Variants of a helical minibinder against a FeoA-like domain protein

The starting design was an 80-residue minibinder that laid two helices against a ferrous iron transporter FeoA-like domain-containing protein from Gammaproteobacteria, covering one target helix and the loop that follows it. All structures here were generated by modelling, and the effects on binding were predicted from them, not measured.

Target sequence: MLIIIIIIIVMTQLPHHTHHRLSEGQAGETYQITALNGDLPCKLHLVNLGFHTDSFIKLILKRHQQWVVSVDGSRFAIGQDIAQQIEVKSAI

Starting binder sequence: GLKEAEATLERLESKGQALLDGFLASMDGIAAFAEANPNKAALAERLKRAVDSASVQATTPLIPQVIYYKEKVKELRAQQ

The predicted pose of the binder on its target:
Amino acid sequence: MLIIIIIIIVMTQLPHHTHHRLSEGQAGETYQITALNGDLPCKLHLVNLGFHTDSFIKLILKRHQQWVVSVDGSRFAIGQDIAQQIEVKSAI
Amino acid sequence: GLKEAEATLERLESKGQALLDGFLASMDGIAAFAEANPNKAALAERLKRAVDSASVQATTPLIPQVIYYKEKVKELRAQQ
Repeated sequence: MLIIIIIIIVMTQLPHHTHHRLSEGQAGETYQITALNGDLPCKLHLVNLGFHTDSFIKLILKRHQQWVVSVDGSRFAIGQDIAQQIEVKSAI
Repeated sequence: GLKEAEATLERLESKGQALLDGFLASMDGIAAFAEANPNKAALAERLKRAVDSASVQATTPLIPQVIYYKEKVKELRAQQ
């Protein structure tokens, strides 16, 4: 039983650069945007603000379902719905 | 009516998607150019700003129209 659980865990953690949602990020970290999910007007708003693939985004803090981020030198406070729709990877 | 609102929404969304796809493809191309030519970073930044300015100009009037017709279609469908 335990050996099977360990094997499943190891196999589900294949060596792969993990992409995750910005909403799951850690404050103080810088990420690179890999994809935008969401409806078309949201995506257009985000790219017009500088949130596009290959952009870097610094997650400054998370409070009460708000994500304060920095993109291209500007700070934004975004909600959980938007933070969930931005896919990122570690900038390093 | 609903049929007309749906047709308008489809046209607006098709245009918006084409603009988005073109913008992202342009940014990917500039990033690839910058990676291949590290001594031309200033040119790559100028190209990014030009593409961004063109995208903002093209999409700014489109975004509220897409939002309006998405809500309009939602309202009309709820009346059936």

The binder's second helix ran along the target helix, with Val66, Ile67 and Lys70 around target Pro41, Ile63 against Leu44 and His45, and Val56 and Thr59 at Asn48, where the threonine made a hydrogen bond. From the binder's first helix, Glu13 met target Leu40, Leu20 lay across Lys43, Leu44 and Val47, and Phe23 spanned Val47 and the loop residue His52. Binder Met27 also touched that histidine, while binder Asp28 hydrogen-bonded to target Thr53 and sat near the like charge of target Asp54. Each round mutated the binder and compared the result with the reference, meaning the best design up to that point.

Round 1 changed Ser55 to Tyr in the second helix, and predicted binding was far weaker. The serine had only grazed target Asn48. With tyrosine, the binder could not be placed on the target with confidence, so there were no new contacts to interpret. A plausible reading is that an aromatic ring needed more room than was available so close to the target helix. The starting design remained the reference.

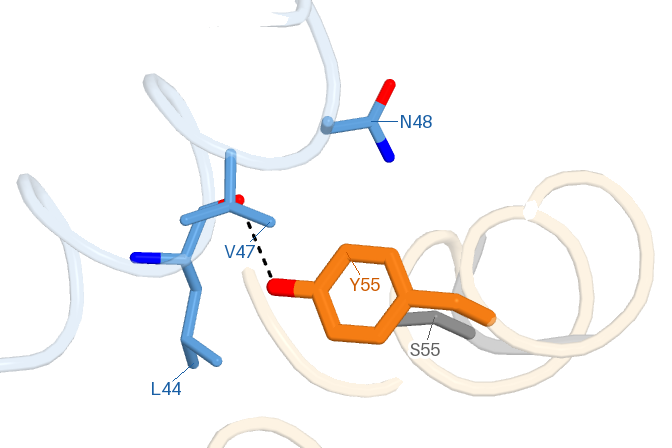
Binder Ser55 to Tyr near target Leu44, Val47 and Asn48, with the old side chain in gray, the new one in orange and target residues in blue. Dashes in these pictures mark polar contacts in a single prediction; the description keeps to bonds found in a majority of the models.

In round 2, Val66 to Ile in the second helix was predicted to stabilize the complex. Valine had rested against target Pro41, and isoleucine, one carbon larger, kept that contact while also reaching Leu40. Covering a little more of this nonpolar patch may have accounted for the gain. The Ile66 design became the reference.

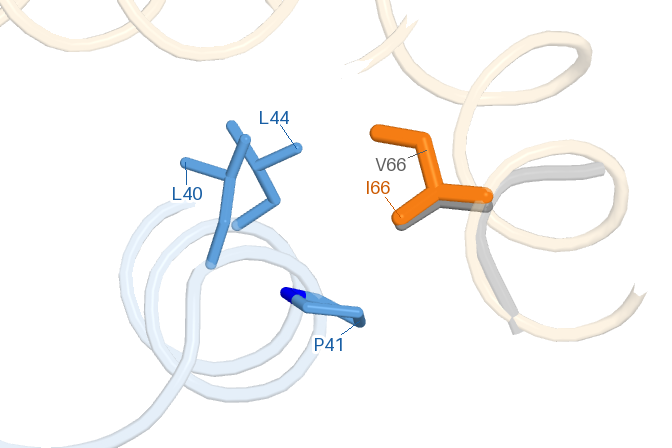
Binder Val66 to Ile beside target Leu40, Pro41 and Leu44.

Round 3 took Asp52 to His, also in the second helix, and the variant was predicted to bind better. The aspartate had made only marginal contact with target Val47, whereas the histidine hydrogen-bonded to the Val47 backbone and lay against Asn48. Histidine can donate a hydrogen bond to a backbone carbonyl, which a charged aspartate cannot, and this probably suited the end of the target helix. Other contacts shifted too: binder Arg49 gained a salt bridge to target Asp72, binder Leu24 and Met27 lost contact with the target's own His52, and binder Asp28 lost its hydrogen bond to Thr53. The mutation was carried forward alongside Ile66.

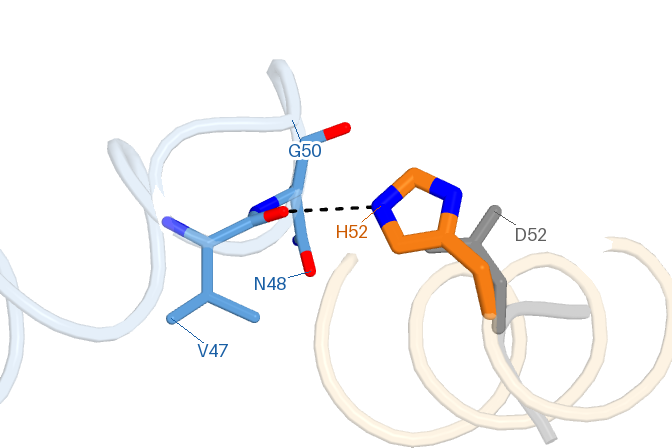
Binder Asp52 to His with target Val47, Asn48 and Gly50.

Phe33 to Leu, in round 4, left predicted binding about the same. Neither side chain made lasting contact with the target from this spot in the first helix, so exchanging one hydrophobic residue for another presumably mattered little to the interface. Phe33 was retained.

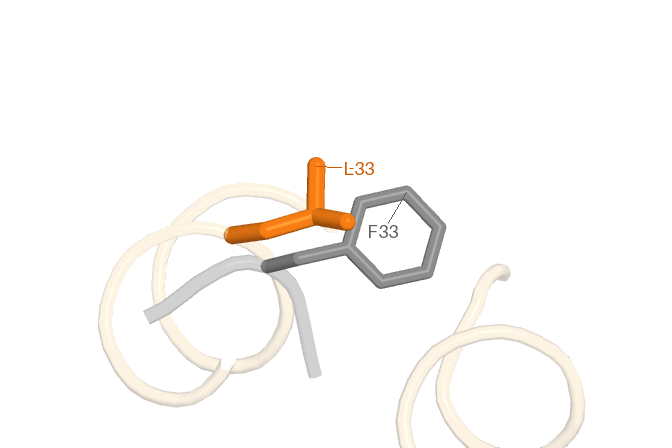
Binder Phe33 to Leu, with no target residue near enough to show.

Round 5 mutated Arg49 to Gly in the second helix, with little effect on the predicted stability of the complex. The arginine's salt bridge to target Asp72 disappeared, and glycine offered no contact in its place. That bridge therefore seemed dispensable, and was unlikely to have been the main source of the gain in round 3. The reference kept Arg49.

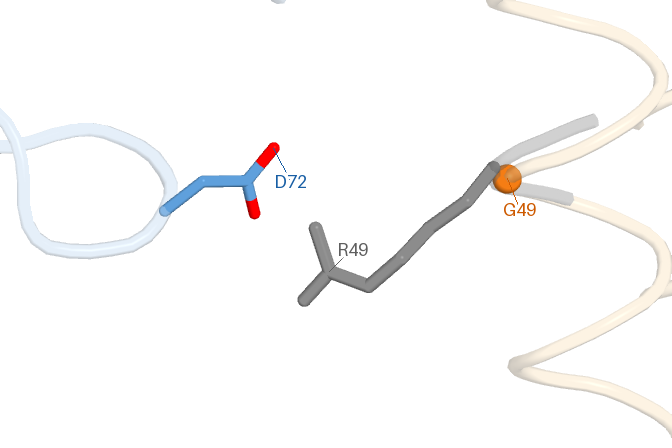
Binder Arg49 to Gly and target Asp72.

For round 6 the mutation was Val73 to Ile, and the variant was predicted to bind about as well as the reference. This position, late in the second helix, had no consistent target contact before or after, so the added carbon apparently had no target surface to cover. It was not carried forward.

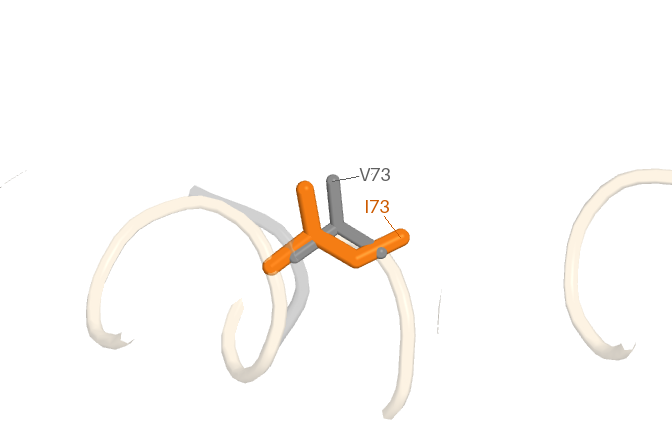
Binder Val73 to Ile, with the old binder superimposed on the new pose and no target residue within drawing range.

Round 7 returned Ile66 to Val, and predicted binding hardly changed. In the current reference, Ile66 touched target Pro41 but no longer Leu40, and valine made the same Pro41 contact. This qualified the result of round 2: the advantage of isoleucine was not evident once binder His52 was present, and may have depended on the exact pose. Ile66 stayed in the reference.

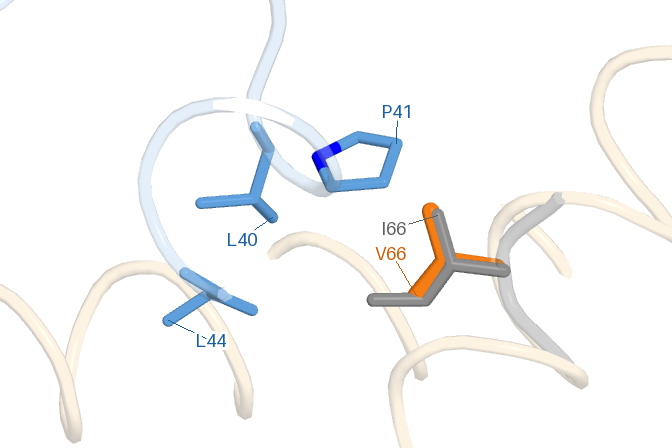
Binder Ile66 to Val beside target Leu40, Pro41 and Leu44.

With Ala31 to Lys in round 8, predicted binding was stronger. Alanine, in the first helix, had not engaged the target. The longer lysine lay against target Asp54 and formed a salt bridge with it, and elsewhere binder Ile63 regained contact with target His45. A positive charge likely suited this edge of the site, where the acidic Asp54 otherwise faced the binder's acidic Asp28. The new reference carried Lys31, His52 and Ile66.

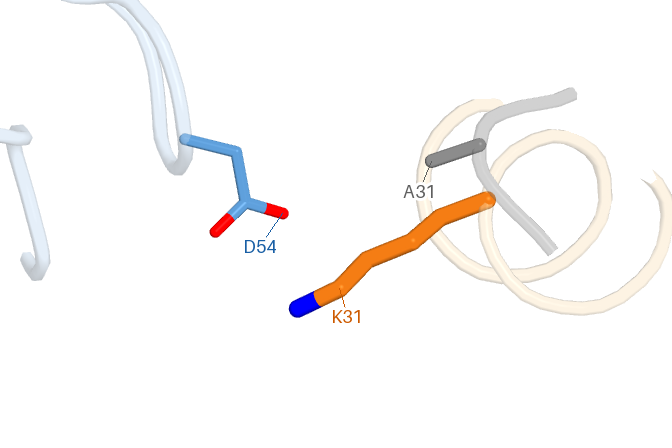
Binder Ala31 to Lys and target Asp54.

Round 9 shortened Lys70 to Ala, which was predicted neither to stabilize nor to destabilize the complex appreciably. The lysine had leaned on target Pro41 from the second helix, and alanine no longer reached it. Binder Ile66 and Ile67 may have covered the proline well enough without it. The reference was unchanged.

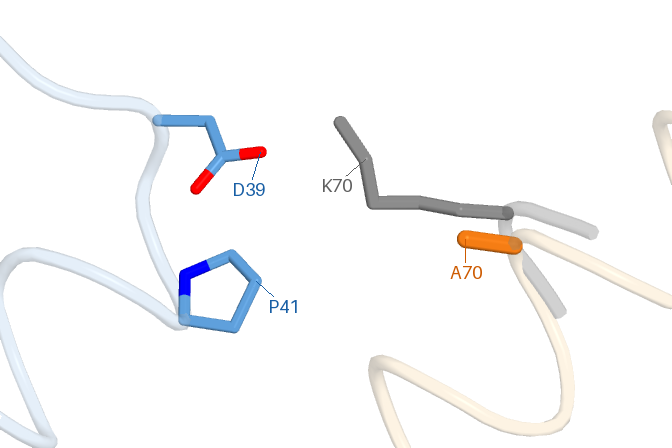
Binder Lys70 to Ala near target Asp39 and Pro41.

In round 10, Gly22 to Asn gave much the same predicted binding. Neither residue held a contact with the target from this position in the first helix, so the new amide had no partner across the interface. Gly22 was kept.

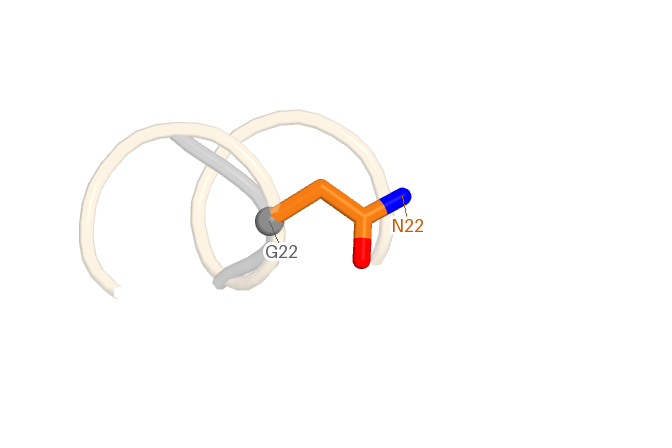
Binder Gly22 to Asn, with no target residue close enough to appear.

Round 11 changed Lys31 to Tyr, and the variant was predicted to bind on a par with the reference. Tyrosine still lay against target Asp54 but could not form the salt bridge. Meanwhile binder Leu20 picked up contacts with target Leu44 and Val47, and binder Met27 with target His52. This added packing may have offset the lost charge pair, which suggested that a positive charge was not the only way to use position 31. Lysine remained in place.

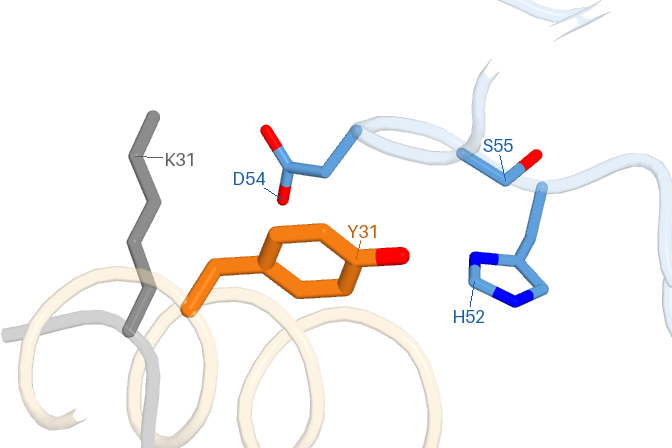
Binder Lys31 to Tyr with target His52, Asp54 and Ser55.

Thr59 to Glu, in round 12, was predicted to destabilize the complex severely. Threonine had sat in the middle of the second helix's binding face, touching target Leu44 and hydrogen-bonding to Asn48. Glutamate kept the Leu44 contact but lost the hydrogen bond. It also put a longer, charged side chain against a nonpolar residue, where shedding water would probably be costly. This mutation alone could not separate those effects, and the reference kept Thr59.

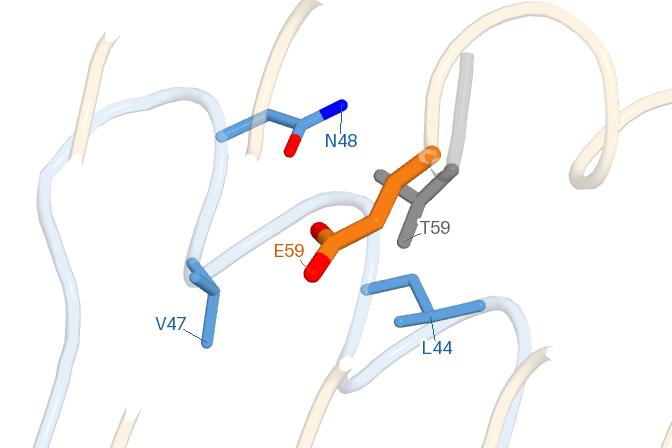
Binder Thr59 to Glu among target Leu44, Val47 and Asn48.

Round 13 trimmed Ile67 to Val in the second helix, and predicted binding held level. Both branched side chains rested on target Pro41, so the smaller one appeared sufficient for that contact. Ile67 was retained.

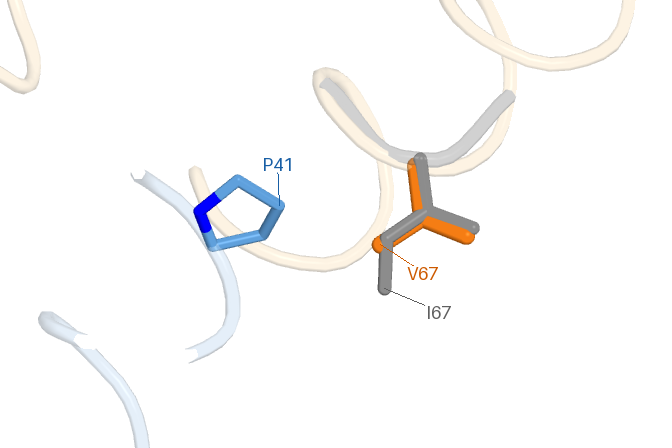
Binder Ile67 to Val and target Pro41.

In round 14, Glu13 to Lys made no clear difference to predicted binding. Either residue reached target Leu40 from the first helix, although binder Lys70 lost its contact with Pro41 in the variant. Tolerance of a charge reversal suggested that the leucine was meeting the hydrocarbon part of the side chain, which glutamate and lysine share. The mutation was not adopted.

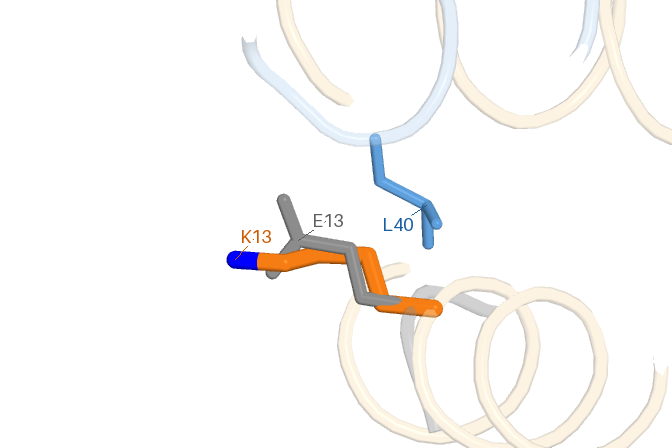
Binder Glu13 to Lys next to target Leu40.

Round 15 took Glu13 to Met, and the complex was predicted to be about as stable as before. Methionine touched target Leu40 just as glutamate had. Acidic, basic and nonpolar side chains of similar reach had now all fared alike here, as might be expected at a partly exposed rim of the interface. Glu13 stayed.

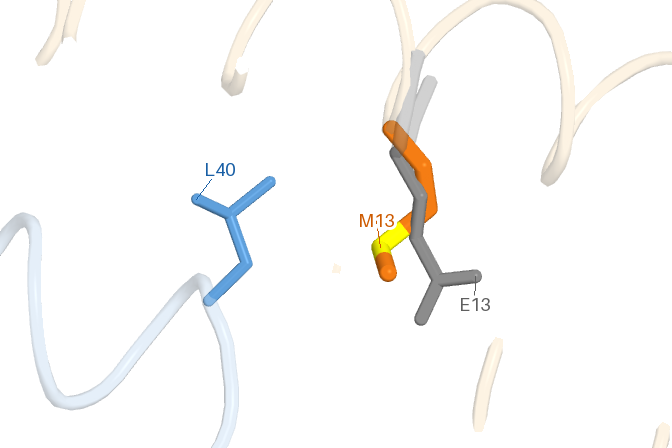
Binder Glu13 to Met next to target Leu40.

The round 16 variant, Ile66 to Leu, was predicted to bind no better and no worse. Isoleucine had contacted target Pro41, while leucine, which branches farther from the backbone, contacted Leu40 instead. Trading one nonpolar neighbour for another seemed to be an even exchange, and the reference kept isoleucine.

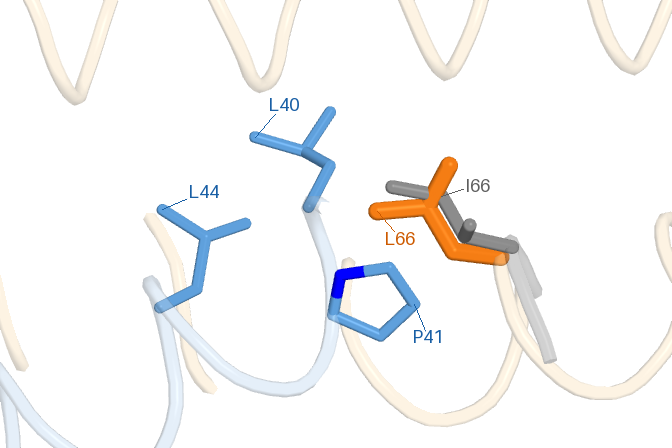
Binder Ile66 to Leu beside target Leu40, Pro41 and Leu44.

Round 17 mutated Val56 to Asn in the second helix, leaving predicted binding essentially where it was. Asparagine preserved valine's contact with target Asn48 and added a hydrogen bond to that residue's backbone, but binder His52 stopped lying against Asn48. The gain and loss may have cancelled, or the new bond may have been worth little more than the bonds to water it replaced. Val56 was kept.

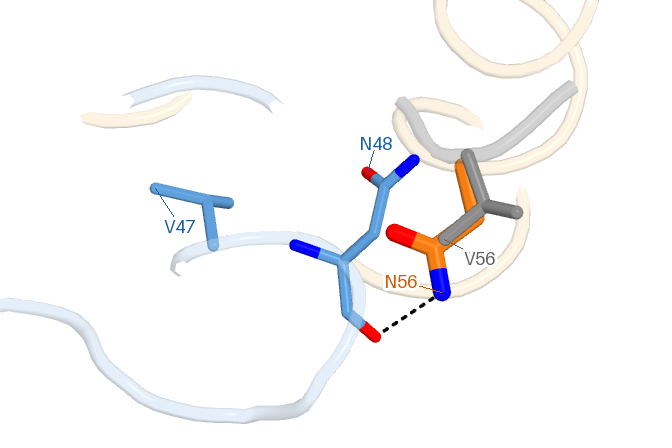
Binder Val56 to Asn with target Val47 and Asn48.

In round 18, Val56 to Gly was also predicted to bind about as well as the reference. Valine had sat against target Asn48, which glycine scarcely reached. Together with the asparagine result, this implied that the side chain at position 56 contributed little, despite lying in the interface. The reference did not change.

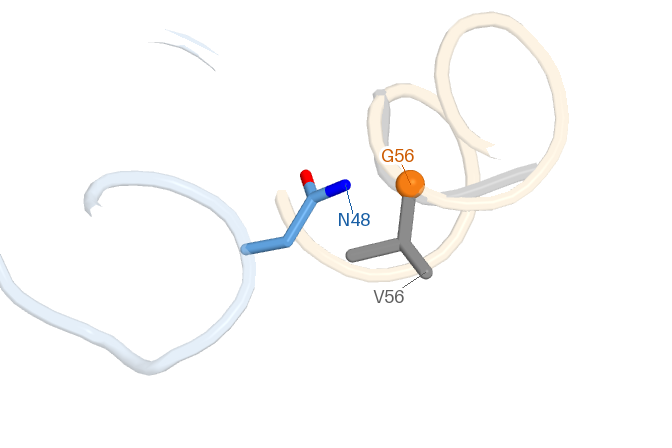
Binder Val56 to Gly and target Asn48.

The best design overall was the reference from round 8, which combined Val66 to Ile, Asp52 to His and Ala31 to Lys. It was predicted to bind far better than the starting design, and its interface was modelled with confidence. In that model, binder His52 hydrogen-bonded to the backbone of target Val47 and Asn48, binder Thr59 kept its hydrogen bond to Asn48, and binder Lys31 paired with Asp54.

Final binder sequence: GLKEAEATLERLESKGQALLDGFLASMDGIKAFAEANPNKAALAERLKRAVHSASVQATTPLIPQIIYYKEKVKELRAQQ

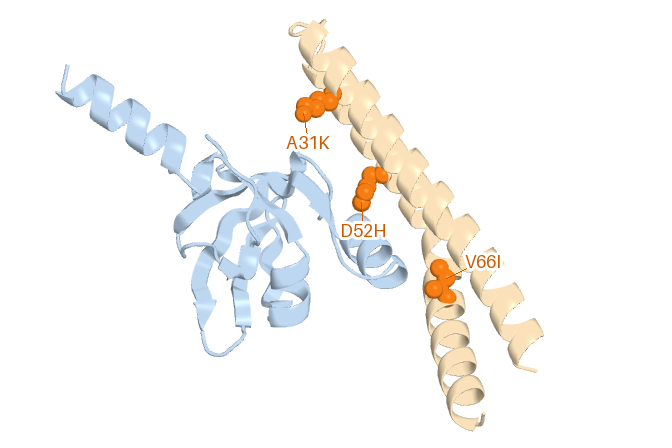
The whole final complex, with the target in pale blue, the binder in pale orange and the side chains that differ from the start (Lys31, His52 and Ile66) as orange spheres.

Taken together, the predictions favored a binder that met the region around target Val47 and Asn48 with well-placed hydrogen bonds, from threonine at binder position 59 and histidine at 52. At binder position 31 they favored a side chain long enough to reach target Asp54, with lysine and tyrosine doing about equally well. Around target Leu40 and Pro41, aliphatic side chains served at binder positions 66 and 67, and their exact shape mattered little in the later designs. Binder Leu20, Phe23 and Ile63 supplied further nonpolar contact but were never varied, so their importance was untested.

Binder positions 13, 49, 56 and 70 tolerated the mutations tried even though they touched the target, and changes away from the interface, at 22, 33 and 73, brought no predicted gain. The changes to avoid, according to the predictions, lay close to target Leu44 and Asn48: a bulky ring in place of the small serine at binder position 55, and a long acidic side chain in place of the threonine at 59.